A glutamate, its negative charge set on a helix among small alanines, marked the site addressed here. It belonged to a winged helix-turn-helix domain-containing protein from Gilvibacter, and the binder was a nanobody. Every structure and binding outcome below was computed, and none was measured.

Target sequence, possibly a single domain of the protein: MSLEIKSRIWIEKDGQTLLGHGRVQLLAAIEATGSLSAAAKSISLSYKKAWRLLDEMNTTAATPLVVTSVGGKDGGGAQLTEAGTQIVASFNHIRSECDKLLDQLSKQLPPA

Starting nanobody, numbered sequentially rather than by an antibody scheme: QVQLVESGGGLAQAGGSLRLSCAASGRISSNYVMAWFRQPPGKEREFVAAGRFSDGFTYYADSVKGRFTISRDNAKNTVYLQMNSLKPEDTAVYYCAAGRGGRWRDESAYKYWGQGTQVTVSS

Predicted complex (target, then binder):
Amino acid sequence: MSLEIKSRIWIEKDGQTLLGHGRVQLLAAIEATGSLSAAAKSISLSYKKAWRLLDEMNTTAATPLVVTSVGGKDGGGAQLTEAGTQIVASFNHIRSECDKLLDQLSKQLPPA
Amino acid sequence: QVQLVESGGGLAQAGGSLRLSCAASGRISSNYVMAWFRQPPGKEREFVAAGRFSDGFTYYADSVKGRFTISRDNAKNTVYLQMNSLKPEDTAVYYCAAGRGGRWRDESAYKYWGQGTQVTVSS
């Protein structure tokens, strides 16, 4: 019988949420699809909510994490900036290091 | 520097299942996107599924969504494609691929490619 420590992490800037699991998933979806509309669909998120999260991230970040283009038939494109790509990679690395530490600390819990 | 080897292909009946494996030799960063592409007879190679296991995001072609599942065995450095409810149109050579990013549907996103494994689905 083993116990596991679980955690949820997010990054704030000036008291505002910048990035967490949900926003990382949206950024990954934008990267995979090249479109905010397709990204939202792929993670079962409304377009309106996806747009709001993207706007909040871009407003909170020091430089935009996502750029959009005025589109034709498909409503425009979206792609991560270099800053967006870097912060996603950093968040994922930090998440992984936290998980490793929590795995080790879980072994120190009293047996159940 | 990375080699990808597919296995698990073969013959299946329509409605059946197969599980493809892609073993990676060498280090693949958790930030790599791992993908499956397929080339049906007489057609161009097309995207099937991809995942980035550092954040757990997966993405599927519409034609396989709900039937195919991409996953990873953390201990074995191996990516799987579970194919359920197989159809004759799933007949193709399946390729495993790995890359650091870009649009996941595009072959240009992937630096490393396997040799392919044949999947044949009969009625």

In the starting model, the nanobody's CDR2 loop carried much of the interface. Its Arg52 formed a salt bridge with that glutamate, target Glu31, while Phe57 and Tyr59 lay against the neighboring helical surface. Ser54 and Asp55 reached target Asn92, and Arg103 and Trp104 of CDR3 met the end of the Glu31 helix. Substitutions always refer to the nanobody, and each step was compared with the parent sequence, the best design up to that point.

The first step, Arg52Glu/Ser54Phe/Gly101Asp, was expected to reduce affinity sharply. No reliable pose emerged. It placed acids at two positions near target Glu31, one of them the former salt-bridge partner, so charge repulsion was a plausible cause. Phe54 also lacked the hydroxyl that serine could offer Asn92.

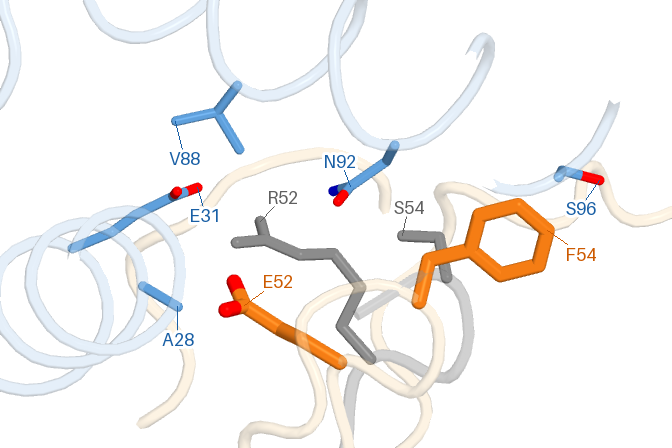
Ser54Phe and Arg52Glu on the parent's pose near target Glu31 and Asn92, with old side chains gray, new ones orange and target residues blue. The close-ups each come from a single predicted structure, whose polar contacts are dashed; the text follows the consensus of the predictions, so the two can differ.

With Asp55Gly/Arg103Thr/Arg105Tyr, predicted binding was much weaker. Asp55 had hydrogen-bonded to target Gln25 and Asn92, Arg103 had rested on Gly34, and Arg105 had only grazed Ala32. Shortening Arg103 may have uncovered Gly34, but the complex was too uncertain to show this.

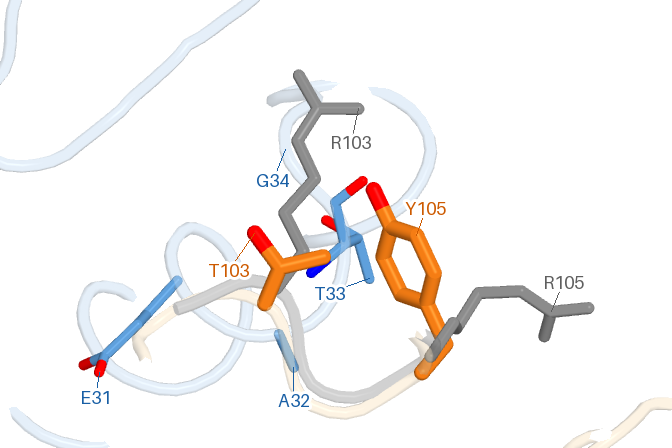
Arg103Thr and Arg105Tyr on the parent's pose, beside target Glu31 to Gly34.

Arg52Gly/Arg103Phe/Trp104Tyr came out far behind in the prediction, with no dependable placement. Glycine could not maintain the Glu31 salt bridge. Trp104 had covered target Ala32 and shared a backbone hydrogen bond with it. Tyrosine could in principle keep that bond, but offered a smaller ring.

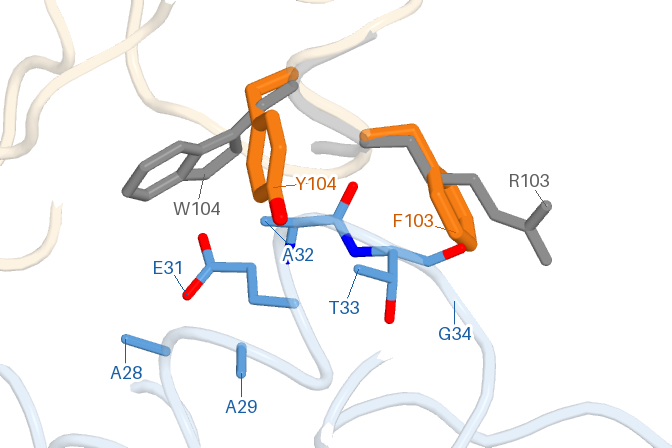
Arg103Phe and Trp104Tyr on the parent's pose, near target Ala32 and Gly34.

The predicted effect of Phe57Ala/Arg103Tyr was strongly negative, and the docking became uncertain. Phe57 had covered target Ala28, Ala29 and Ile43, a nonpolar patch that a methyl group would probably leave bare. The simultaneous change opposite Gly34 could also have contributed.

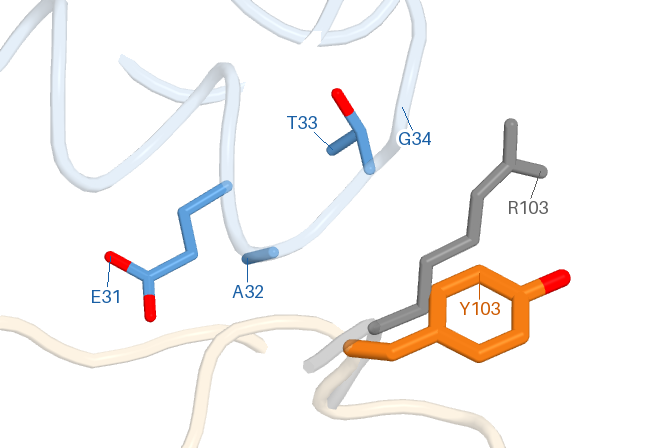
Arg103Tyr on the parent's pose, beside target Glu31 to Gly34.

Asn31Leu/Gly101Asn left predicted binding about the same, and the parent was retained. In CDR1, leucine brushed target Ala89 and Asn92 as lightly as asparagine had, while Asn101 made no lasting contact. Elsewhere, Arg105 gained packing and a hydrogen bond at target Thr33, and Asp55 lost its hydrogen bonds, perhaps an even trade.

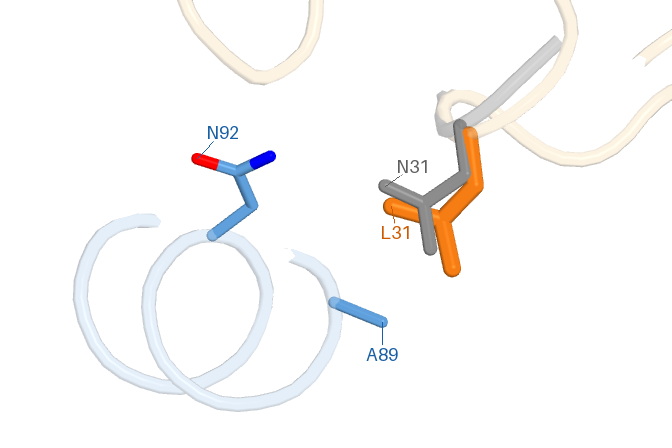
Asn31Leu beside target Ala89 and Asn92.

Asp55Leu/Trp104Ile was expected to reduce affinity greatly, and the model could not settle on a complex. Leucine brought a nonpolar side chain beside target Gln25 and Asn92, and isoleucine removed the broad ring over Ala32. Since Asp55's bonds had just been lost without a net penalty, the tryptophan was the likelier cause.

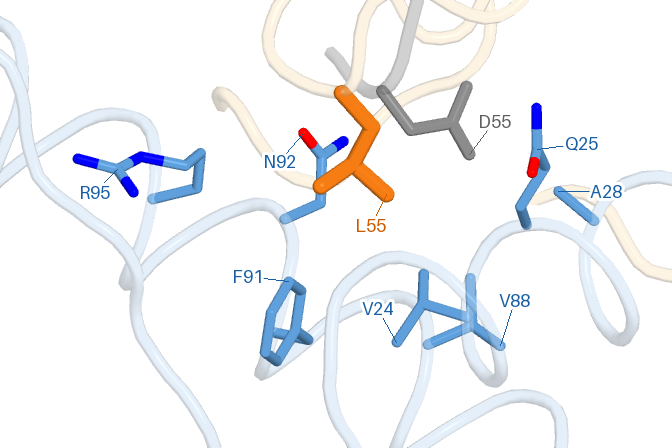
Asp55Leu near target Gln25, Asn92 and Arg95.

Gly102Gln/Ser108Glu came out far ahead in the prediction and became the parent sequence. Gly102 had scarcely reached target Glu31. Glutamine lay against Glu31 and the strand residues Gln79 and Leu80, hydrogen-bonding to the Leu80 backbone. Arg103 gained a backbone-to-backbone bond with Glu31, while Asp55 again lost its hydrogen bonds. Position 108 stayed clear of the target, so the long, polar glutamine probably supplied the gain, although it was not tested alone.

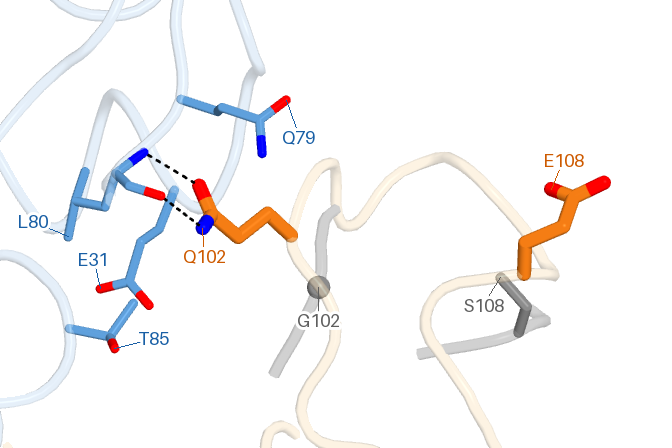
Gly102Gln and Ser108Glu, with target Glu31, Gln79 and Leu80.

For Ser54Tyr/Lys111Asp, predicted binding was much weaker. Tyrosine turned a glancing contact with target Asn92 into packing against Asn92 and Ser96, but Trp104 lost its contact with Glu31. Position 111 had no stable target contact before or after. These contacts did not explain so large a loss, and the charge reversal may have acted indirectly on CDR3.

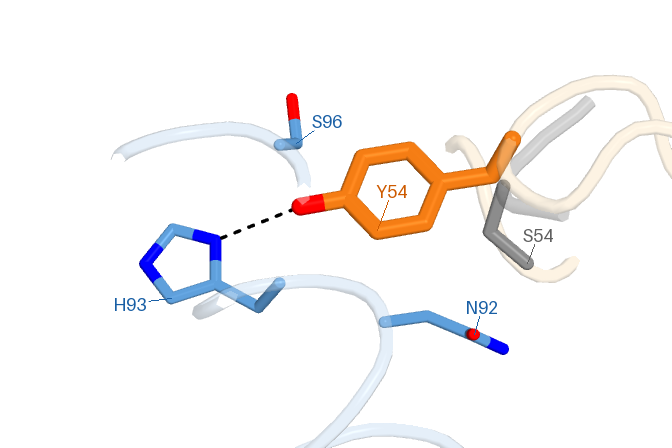
Ser54Tyr beside target Asn92, His93 and Ser96.

Phe57Met/Arg103Asn had a large negative predicted effect and yielded no trustworthy pose. Methionine remained hydrophobic but lacked the flat ring that had spanned target Ala28, Ala29, Ala32 and Ile43. Asparagine may have been too short to replace Arg103, which both lay on Gly34 and hydrogen-bonded to its backbone.

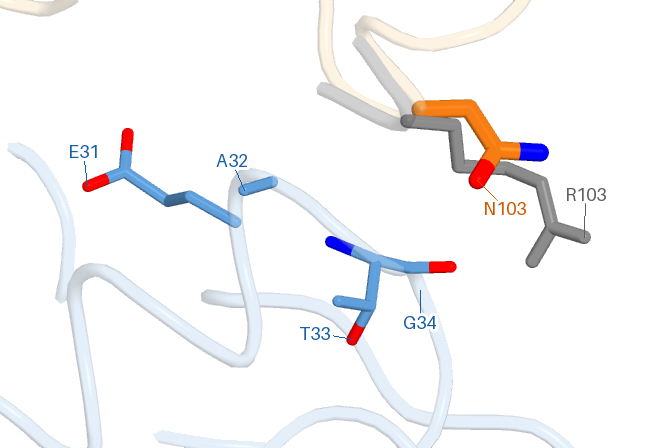
Arg103Asn on the parent's pose, beside target Glu31 to Gly34.

Arg52Gln/Phe57Asn/Tyr59Lys fell far behind in the prediction, with its position on the target unresolved. It neutralized the partner of Glu31 and put polar side chains where rings had covered the alanine patch and Thr33. Any of these could have been costly.

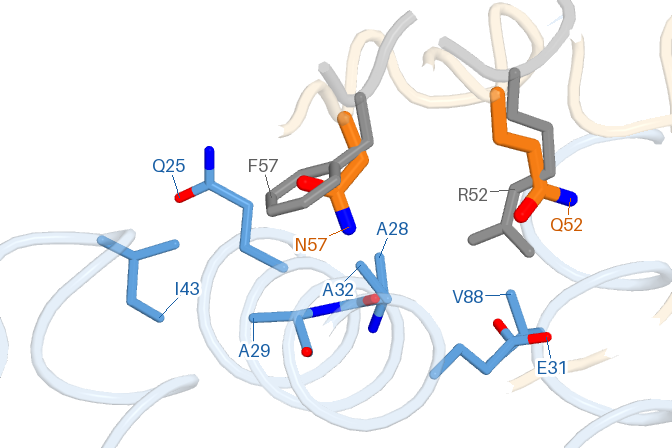
Phe57Asn and Arg52Gln on the parent's pose, near target Ala28, Glu31 and Ile43.

Predicted affinity also dropped steeply with Asn31Gln/Arg52Ala/Arg103Lys, which gave no credible complex. Nanobody Asn31 had been peripheral, and lysine preserved the length and charge at 103 fairly well. That made the missing salt bridge to target Glu31 the leading suspect.

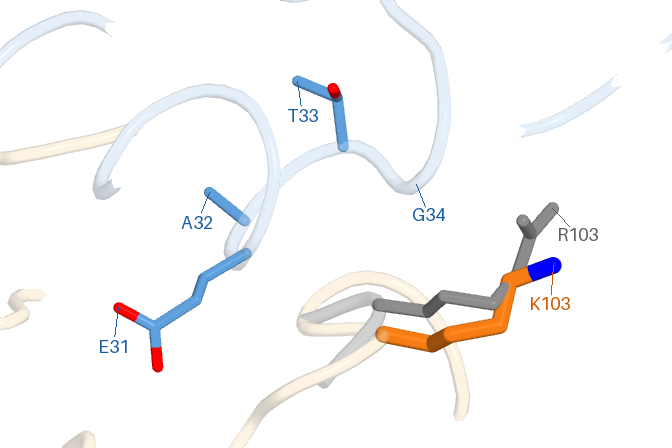
Arg103Lys on the parent's pose, beside target Glu31 to Gly34.

Ser54Leu/Phe57Ile was expected to weaken binding greatly, and its pose was unreliable. Ser54 had only skimmed target Asn92, whereas Phe57 had been central. Branched isoleucine may have fitted the alanine patch poorly, although crowding by Leu54 could not be excluded.

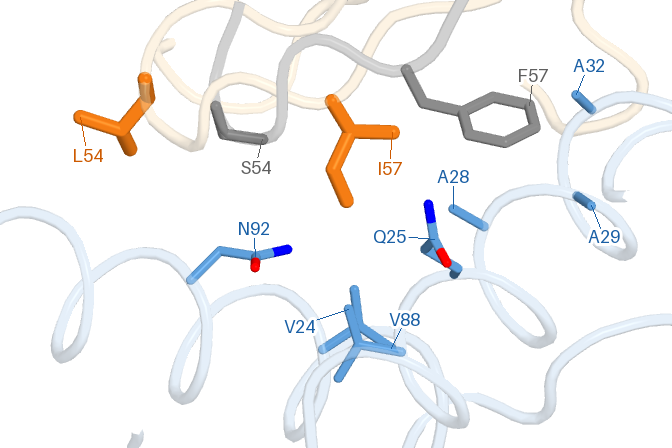
Phe57Ile and Ser54Leu on the parent's pose, near target Ala28, Ala32 and Asn92.

The predicted effect of Ser54Arg/Gln102Phe was heavily negative. Arg54 added a salt bridge to target Glu31, and Phe102 lay against Glu31, Gly34 and Gln79, but the hydrogen bond to Leu80 was gone. Tyr59 gained contact with Ser42, while Arg103 lost its packing on Gly34 and Asp55 its packing on Asn92. A ring and an extra charge pair apparently could not replace glutamine's fit to the strand.

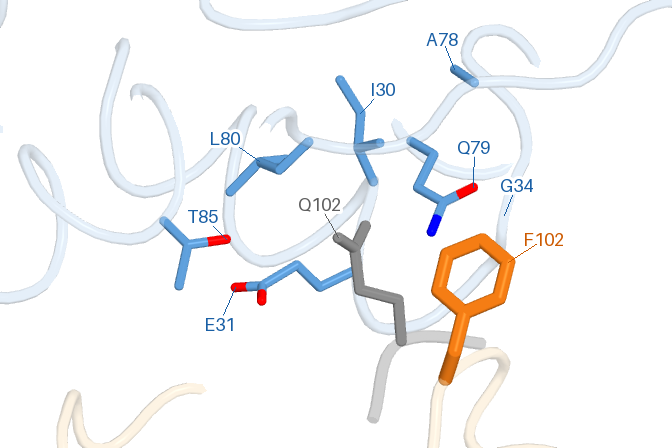
Gln102Phe near target Glu31, Gly34, Gln79 and Leu80.

Asp55Ser/Gly56Leu/Glu107Arg was expected to enhance affinity and was carried forward as the parent. Where Asp55 had pressed against target Asn92, serine only brushed it and Ala28. Neither Leu56 nor Arg107 held a steady contact, so the interface offered no clear explanation. Removing negative charge or restricting a flexible loop might have helped.

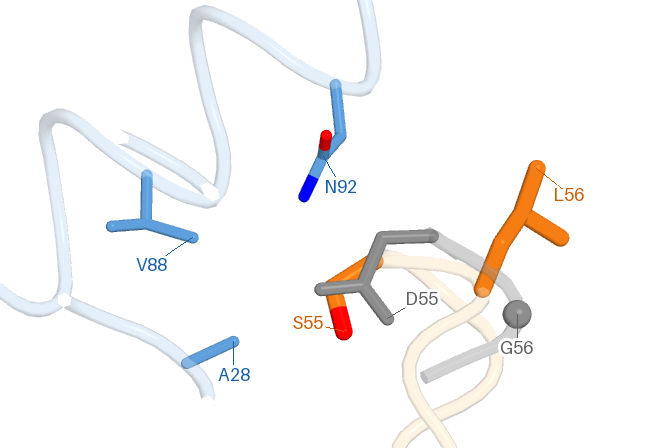
Asp55Ser and Gly56Leu near target Ala28, Val88 and Asn92.

Predicted binding was far weaker for Ser54Ala/Tyr59Ser/Arg105Leu. Tyr59 had covered target Ala32, Thr33 and Ser42, and serine kept none of these contacts. Ala54 gave up only a faint touch on Asn92, and Leu105 grazed Ala32 as arginine had, so the lost ring probably mattered most.

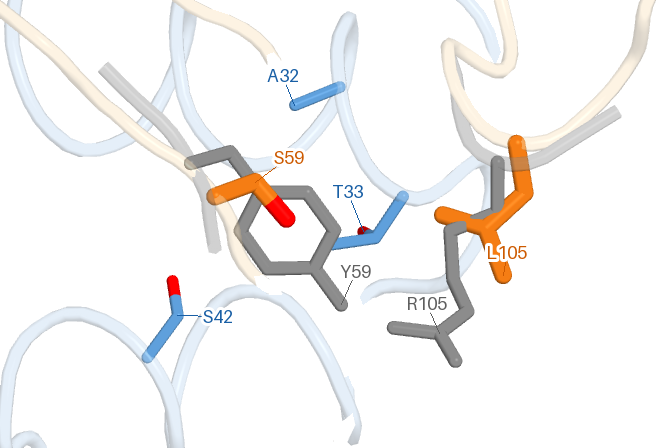
Tyr59Ser and Arg105Leu beside target Ala32, Thr33 and Ser42.

Phe53Pro/Ser54Tyr came out ahead in the prediction and was kept. Position 53 remained off the target. Tyr54, replacing serine's light contact, packed against Asn92 and Ser96 and formed a backbone hydrogen bond to target Arg95. The same tyrosine had accompanied a large loss alongside Lys111Asp, so either that partner had been harmful, or proline and the newer CDR2 residues positioned the ring better.

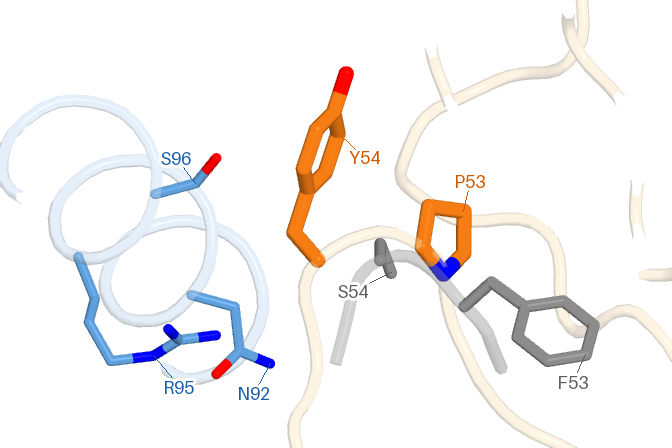
Ser54Tyr and Phe53Pro near target Asn92, Arg95 and Ser96.

This design was the best overall, with predicted binding far stronger than at the start and a confidently modelled interface. It carried Phe53Pro/Ser54Tyr/Asp55Ser/Gly56Leu/Gly102Gln/Glu107Arg/Ser108Glu. In its model, Leu56 also reached target Arg95, and the Phe57 backbone hydrogen-bonded to Gln25.

Final sequence: QVQLVESGGGLAQAGGSLRLSCAASGRISSNYVMAWFRQPPGKEREFVAAGRPYSLFTYYADSVKGRFTISRDNAKNTVYLQMNSLKPEDTAVYYCAAGRGQRWRDREAYKYWGQGTQVTVSS

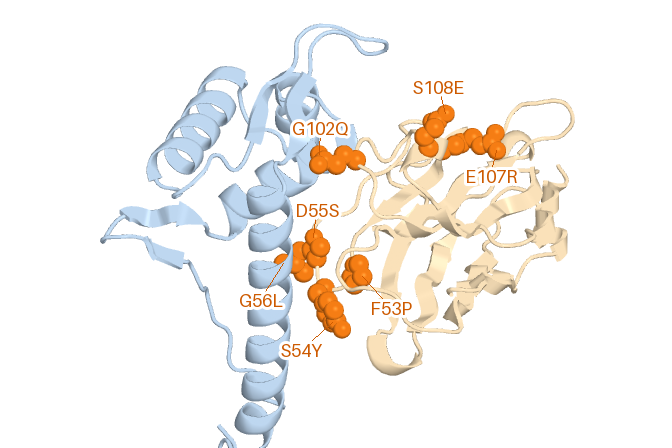
The whole final complex, with the target pale blue, the nanobody pale orange and side chains that differ from the start as orange spheres.

Taken together, the predictions favored a binder that surrounded target Glu31. Arg52 supplied the opposite charge, aromatic rings at 57 and 59 covered the alanine-rich surface out to Ile43 and Thr33, and Arg103 and Trp104 held the end of the helix through packing and backbone hydrogen bonds. Beyond that core, they favored a long, polar glutamine at 102 to reach the Leu80 backbone and, with Pro53, Ser55 and Leu56 around it, a tyrosine at 54 against Asn92 and Ser96. They disfavored designs that removed or reversed the charge at 52, shrank the rings at 57, 59 or 104, or replaced Arg103 or Gln102. Because substitutions always came in groups, these preferences remained inferences about each position.